Mutating a nanobody against a bacterial phospholipase

Target, a bacterial phospholipase: MNSYKYGIYLPESYNPAADKDWPLILFLHGAGEKGNNLELLKRQGLPKYLSARKDFPFVVAYPQCPRQAHWHPSLLNEWLEEVLTKVKADKTRLYLTGISMGGYGTWHWAAANPEKFAAILPICGGGEVNKAARLVHMPVWAFHGAKDDIVPLSETTDMVTAVRALGGNPKLTVYPDLRHDSWTVTYNNPAIYDWLLQHKRNGNEHT

Starting nanobody: DVQLQASGGGSVQAGGSLRLSCVASQNILEKYMLGWYRQVPGSQRERVALIIGGKEEYAGSVEGRFTISRDNAKNSIYLQMNNLKPEDSAVYYCRAKSFRAYWGQGTQVTVSS

The predicted pose of the binder on its target:
Amino acid sequence: MNSYKYGIYLPESYNPAADKDWPLILFLHGAGEKGNNLELLKRQGLPKYLSARKDFPFVVAYPQCPRQAHWHPSLLNEWLEEVLTKVKADKTRLYLTGISMGGYGTWHWAAANPEKFAAILPICGGGEVNKAARLVHMPVWAFHGAKDDIVPLSETTDMVTAVRALGGNPKLTVYPDLRHDSWTVTYNNPAIYDWLLQHKRNGNEHT
Amino acid sequence: DVQLQASGGGSVQAGGSLRLSCVASQNILEKYMLGWYRQVPGSQRERVALIIGGKEEYAGSVEGRFTISRDNAKNSIYLQMNNLKPEDSAVYYCRAKSFRAYWGQGTQVTVSS
Repeated sequence: MNSYKYGIYLPESYNPAADKDWPLILFLHGAGEKGNNLELLKRQGLPKYLSARKDFPFVVAYPQCPRQAHWHPSLLNEWLEEVLTKVKADKTRLYLTGISMGGYGTWHWAAANPEKFAAILPICGGGEVNKAARLVHMPVWAFHGAKDDIVPLSETTDMVTAVRALGGNPKLTVYPDLRHDSWTVTYNNPAIYDWLLQHKRNGNEHT
Repeated sequence: DVQLQASGGGSVQAGGSLRLSCVASQNILEKYMLGWYRQVPGSQRERVALIIGGKEEYAGSVEGRFTISRDNAKNSIYLQMNNLKPEDSAVYYCRAKSFRAYWGQGTQVTVSS
């Protein structure tokens, strides 16, 4: 049973009566947006980017983490089950992204449930290196600012290095002059959305 | 907490060899990413070699000359450094990471021309 409050972005052309399933992005916010007030979710990251857009070609769902919690895969799984009853999502094109605390959540949830996602975009986070083997078949594009003084760059590069060493092919973009806010530039780059759409989950493997 | 003790540094002429050792206080070697890093004063630490899941990777500047290894029974990580060059002079640090990173205290390697 879902315990998160959450927002949903629907493309302007979204029509629940049409015979069309949409790619779905799941977005995990940072520590600053924790709480029980959904308006906070539009202050940073993908929901902020979306507030001025009408032509974005994804359904986007974004839960709010309670103040005294962190992202946990089992709770996120229950939330996703509810989201999938409410929107016409293409279950082979579920994408996961998050910033800071949500970047950690992105790595952690995908490692716990790699079968759920077609690709992931973790931003300025990190993970448990001993779970990197779970991600060797996951399309990953990770992002980090080289001058990040909140989450060290090594938190991302350790995960990318581990996945690559174990046989994966993760992508990494390091912004040489950026600090902790590496997500604003990332979400403003149309190439990341084109890259997500190149990936589709066919039940047994990623494409 | 995990503690790492590095040793084996010293002075050697160019073309020589050294073997660094790093002993962990706990049995951590099977599931951790294990590595050797080096730092020259005024520069950032750079990764020299790593092991994870039985796979080894090396920085291009040391590939073919350095070999990382481990002995799980002794909770130890090693770096065999052959054909040493003056540019290999640095403080060498061992590292173990799963979620938290643990660092050795460093051991100085000095290669004279």

All structures and effects on binding described here were predicted by a computer model, and none was measured in a laboratory.

1. The first mutant combined K31Q in CDR1 with K97Y and S98Y in CDR3 (numbered sequentially along the chain). K31 had grazed target N130, K97 had lain against V129 and formed salt bridges with E155 and D158, and S98 had hydrogen-bonded to N130 and the V129 backbone. The mutant scored far below the starting design and was dropped. It could not be placed reliably on the target. Losing the positive charge beside two carboxylates was a plausible cause, though the three mutations could not be separated.

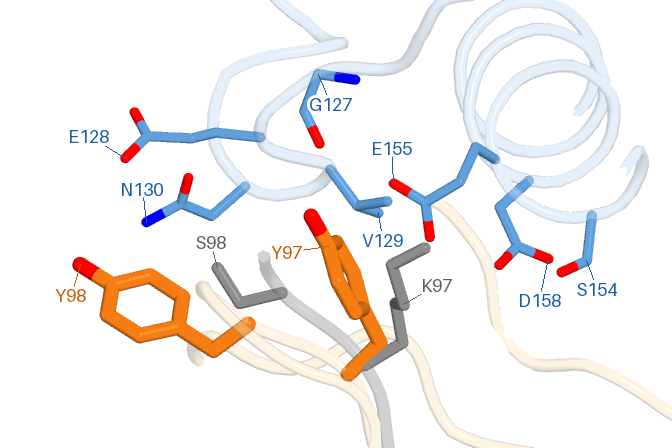
K97Y and S98Y overlaid on the starting pose near target V129, N130, E155 and D158, with old side chains gray, new ones orange and target residues blue. In every panel, a dashed line is a polar contact in that particular model; the discussion ignores those that don't recur across predictions.

2. I52N put a polar amide in CDR2, where isoleucine had rested on A162 and L166 of a target helix. It was predicted to be severely damaging. No dependable binding mode emerged, probably because asparagine is a poor partner for two nonpolar side chains.

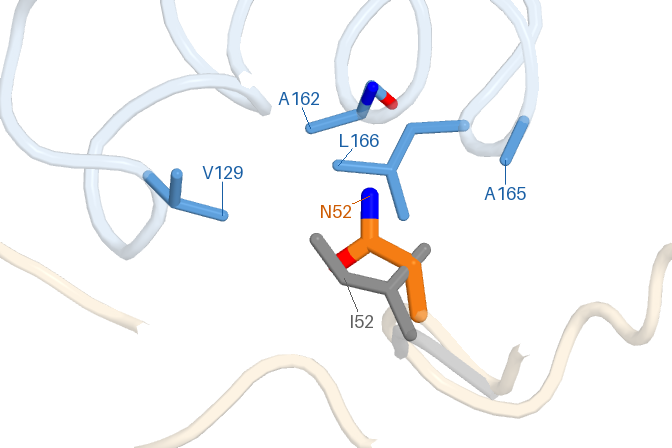
I52N overlaid on the starting pose beside target A162, A165 and L166.

3. L29V and K31S changed CDR1, where L29 had no lasting target contact and K31 only brushed target N130. The pair was predicted to be harmless but brought no gain, so it was not kept. S31 settled against N130, apparently to little effect, and V29 stayed off the interface.

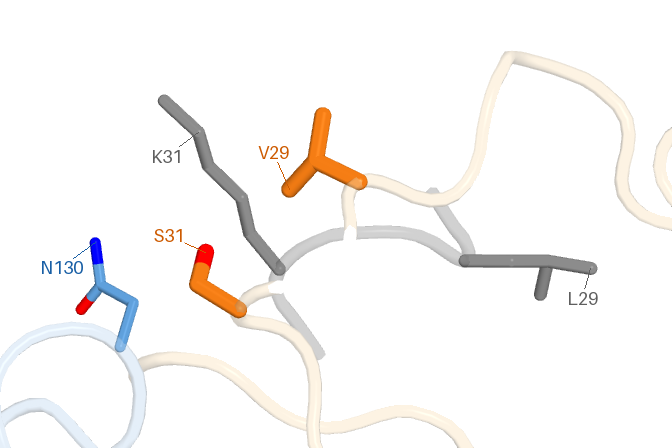
K31S and L29V with target N130.

4. E56T replaced a CDR2 glutamate that made no consistent contact with the target. This mutant scored above the starting design and became the current lead. T56 made no consistent contact either, so direct interactions did not explain the gain. Removing a negative charge may have suited a site that carries several acidic residues.

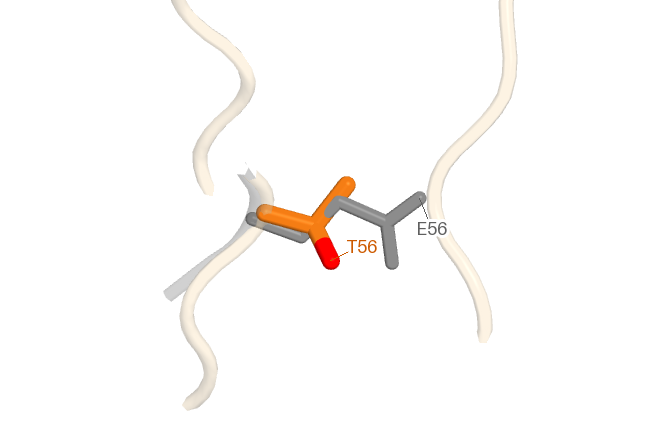
E56T, with no target residue close enough to be drawn.

5. G53S in CDR2 came with R95T and S98N in CDR3. G53 had skimmed target L166, R95 had formed a salt bridge with D158, and S98 had shared a backbone hydrogen bond with V129. Together they were predicted to impair binding greatly. The model found no convincing arrangement for the complex. The missing arginine was a natural suspect, but R95T was never tested alone.

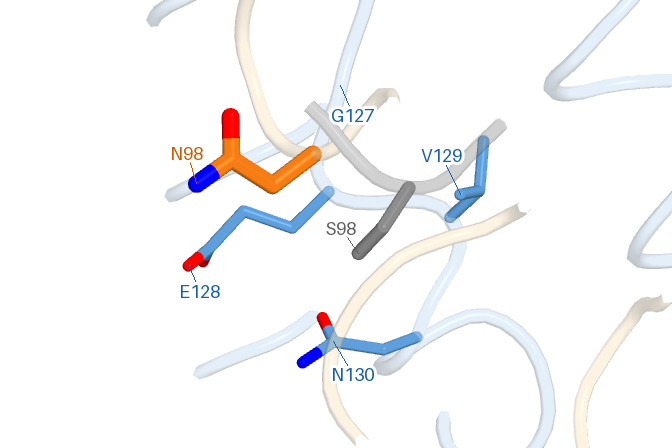
S98N near target G127, E128, V129 and N130.

6. G53Q gave a long side chain to the same glycine at the edge of target L166. It was predicted to be helpful and joined E56T in the current lead. Q53 now packed against L166, and its methylene groups probably covered nonpolar surface that glycine could hardly reach.

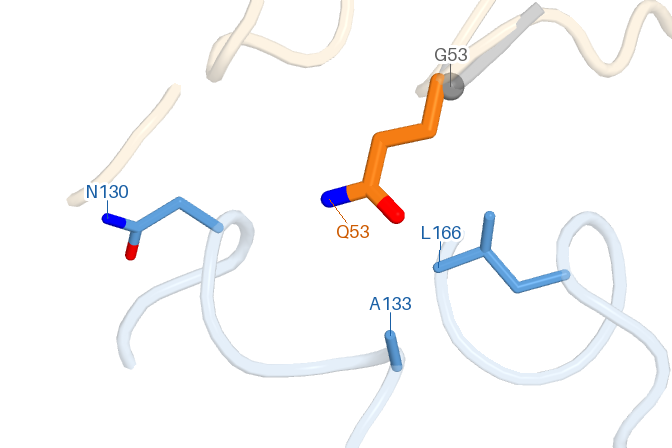
G53Q with target N130, A133 and L166.

7. F99R exchanged a CDR3 aromatic ring, which had leaned on target Y104 and E128, for a positively charged side chain. The mutant scored about level with the current lead, which kept F99. Arginine gave up Y104 but stayed against E128 and formed a salt bridge with it, so the gain and loss may have cancelled.

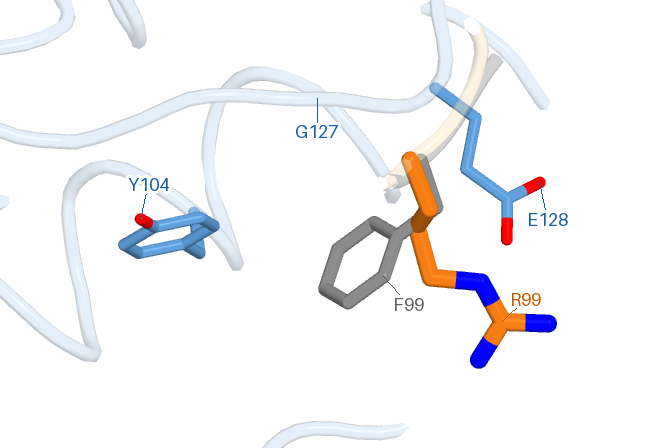
F99R beside target Y104, G127 and E128.

8. K97V put a short, nonpolar residue in place of the lysine that touched target V129 and paired with E155 and D158. The mutation was predicted to be very harmful. The nanobody no longer had a well-defined position, which suggested that it relied on a long, positive side chain reaching these two acids.

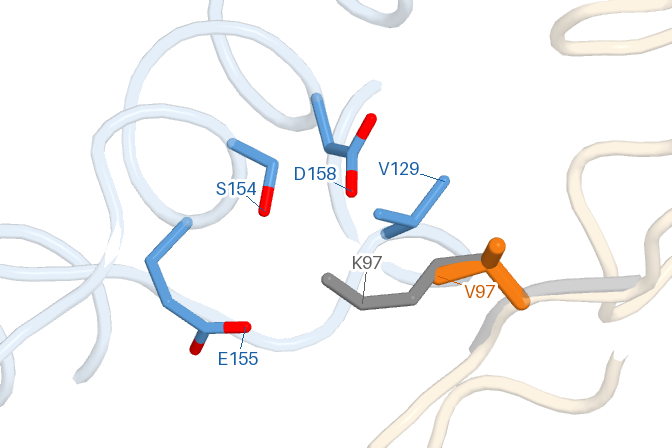
K97V overlaid on the earlier pose near target V129, E155 and D158.

9. K31F, M33L and F99Y were made together. K31 had lightly touched target N130, M33 in CDR1 had nestled against V129, D158 and A162, and F99 had contacted Y104 and E128. This mutant scored far below the current lead. With no trustworthy complex to inspect, the cause remained open: M33L and F99Y looked conservative, but even a new branch or hydroxyl can disturb a close fit.

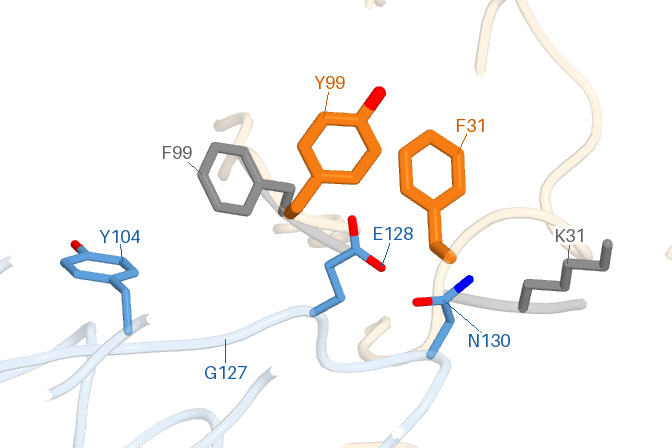
F99Y and K31F overlaid on the earlier pose near target Y104, E128 and N130.

10. Y32G in CDR1 and G54D in CDR2 altered two residues without stable target contacts. The pair was predicted to improve binding, and both were carried forward. Neither new residue engaged the target, but binder M33 gained packing on target T161 and binder K97 on target D158, while binder S98 lost its backbone hydrogen bond to target V129. The loops may have settled differently, through either mutation or both. Since the gain came with an added aspartate, overall charge alone seemed a poor guide.

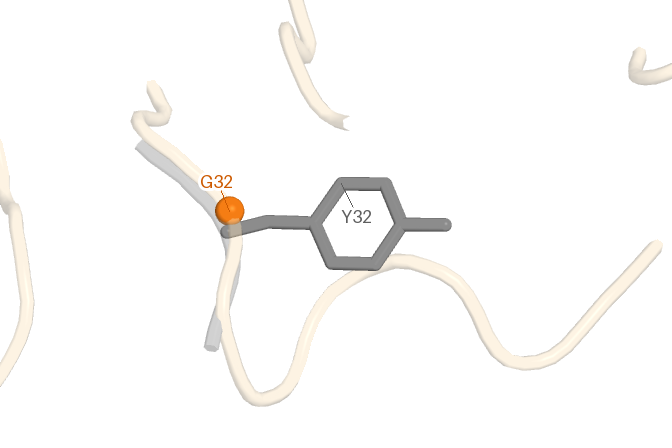
Y32G, with no target residue near enough to appear.

11. M33N shortened the methionine that by then lay against target V129, D158, T161 and A162, and made it polar. It was predicted to be highly damaging. The model could not settle on a bound position, probably because asparagine lacked the reach and nonpolar surface to fill that space.

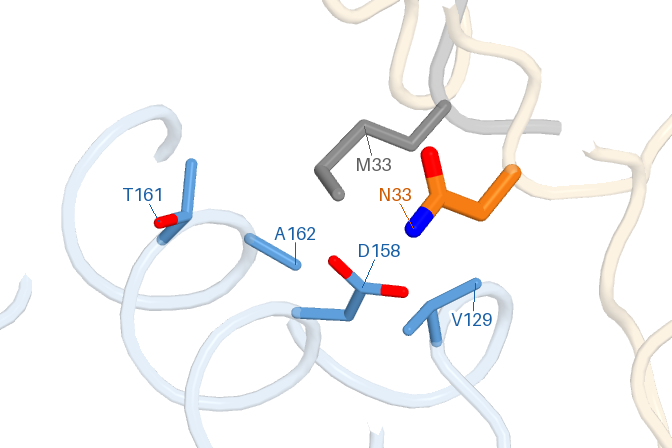
M33N among target V129, D158, T161 and A162.

12. S98L enlarged a CDR3 serine that retained only a glancing contact with target V129. It was predicted to be tolerated, with no real change, and the current lead kept serine. L98 rested on target N130, a contact that appeared to add little by itself.

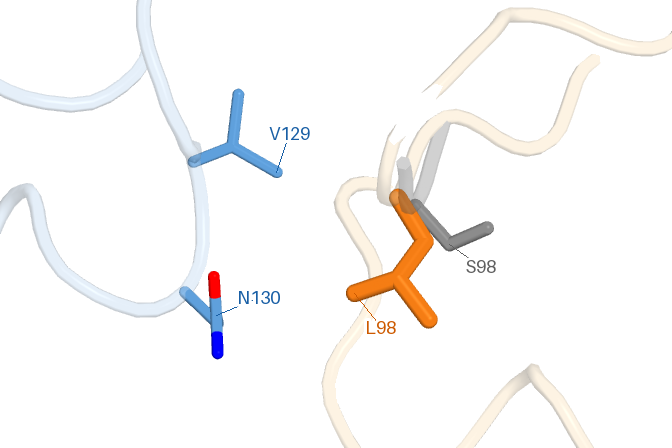
S98L next to target V129 and N130.

13. I52M swapped the branched isoleucine on target A162 and L166 for a longer, more flexible nonpolar residue. The mutant scored far below the current lead. M52 kept L166 but contacted A165 instead of A162. Elsewhere, binder M33 lost target V129, binder E57 lost its salt bridge to target R164, and binder R47 no longer sat near the like charge of R164. Hydrophobicity was evidently not enough, and isoleucine's shape may have set how the nanobody sat on the helix.

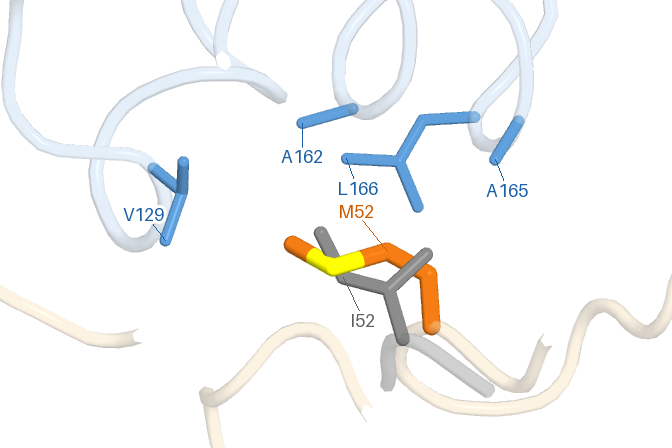
I52M with target V129, A162, A165 and L166.

14. I52R placed a long, charged side chain at the same contact with target A162 and L166. It was predicted to impair binding severely. No credible complex was obtained, likely because arginine was too large for the spot and its charge too costly to bury.

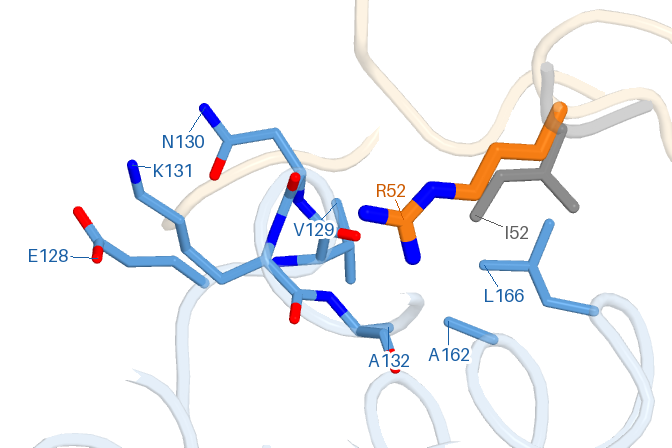
I52R overlaid on the earlier pose near target V129, K131, A162 and L166.

15. K55R and K97W replaced two lysines. K55 in CDR2 had lain along target A165 and L166, while K97 had packed against V129 and D158 and bridged to E155 and D158. The combination was predicted to be strongly harmful and left the binding mode unresolved. Removing the charge at position 97 was the likelier cause given K97V, and the effect of K55R itself stayed unknown.

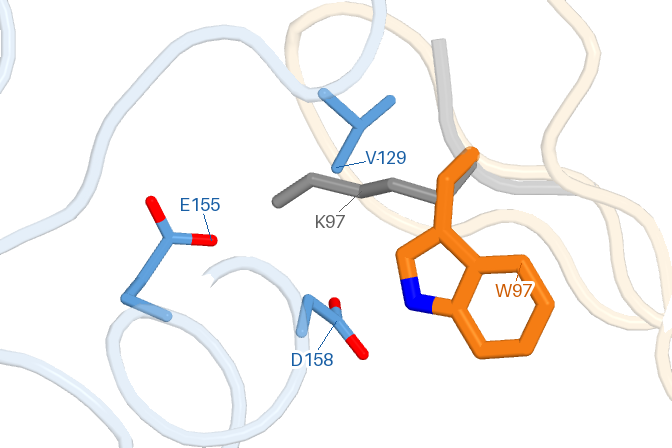
K97W overlaid on the earlier pose beside target V129, E155 and D158.

16. L29V, K97R and S98L were combined. L29 had no persistent target contact, K97 had touched target V129 and held E155 and D158, and S98 had grazed V129. The mutant was predicted to be advantageous and became the current lead. R97 kept the packing and both salt bridges and added a hydrogen bond to the backbone of target G127. L98 met target N130, V29 of the binder stayed clear, and binder M33 lost its contact with target V129. S98L alone and L29V with K31S had been neutral, which pointed to arginine's extra hydrogen bonding, although K97R was never isolated.

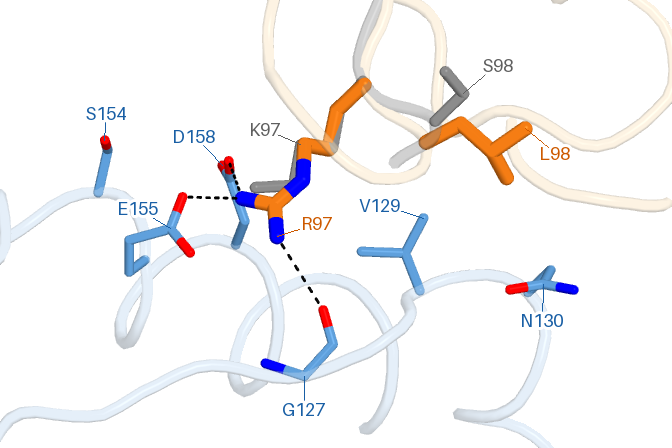
K97R and S98L with target G127, V129, N130, E155 and D158.

That last mutant was the best design overall. It carried L29V, Y32G, G53Q, G54D, E56T, K97R and S98L, scored far above the starting nanobody, and had a confidently predicted interface.

Final nanobody: DVQLQASGGGSVQAGGSLRLSCVASQNIVEKGMLGWYRQVPGSQRERVALIIQDKTEYAGSVEGRFTISRDNAKNSIYLQMNNLKPEDSAVYYCRARLFRAYWGQGTQVTVSS

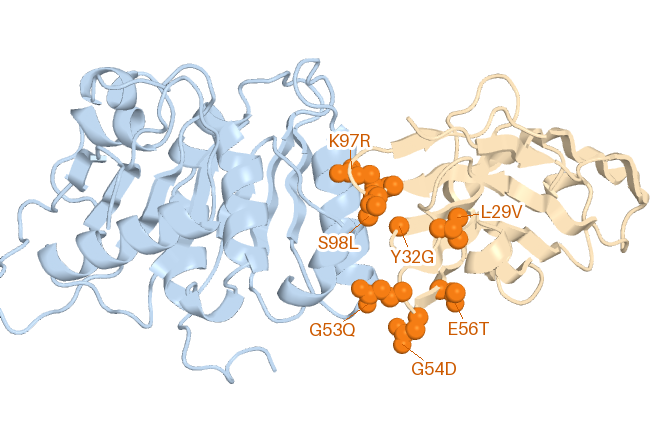
The final complex, with the target pale blue, the nanobody pale orange and the side chains that differ from the start as orange spheres.

The predictions favored a binder that met the target's acidic patch with long, positive side chains: arginine at 95 for target D158, and lysine or arginine at 97 for E155 and D158. Next to that patch, they favored closely fitted nonpolar residues, with binder M33 on target D158, T161 and A162, and binder I52 on target A162 and L166. Around this core, binder Q53 and K55 covered target L166, and binder E57 paired with target R164. Binder positions 98 and 99 were more forgiving, accepting serine or leucine and phenylalanine or arginine, respectively.

The changes to avoid, by these predictions, were an uncharged residue at 97, a short polar one at 33, and replacing I52, even with methionine. Removing R95 also looked risky, though that rested on a combined mutant.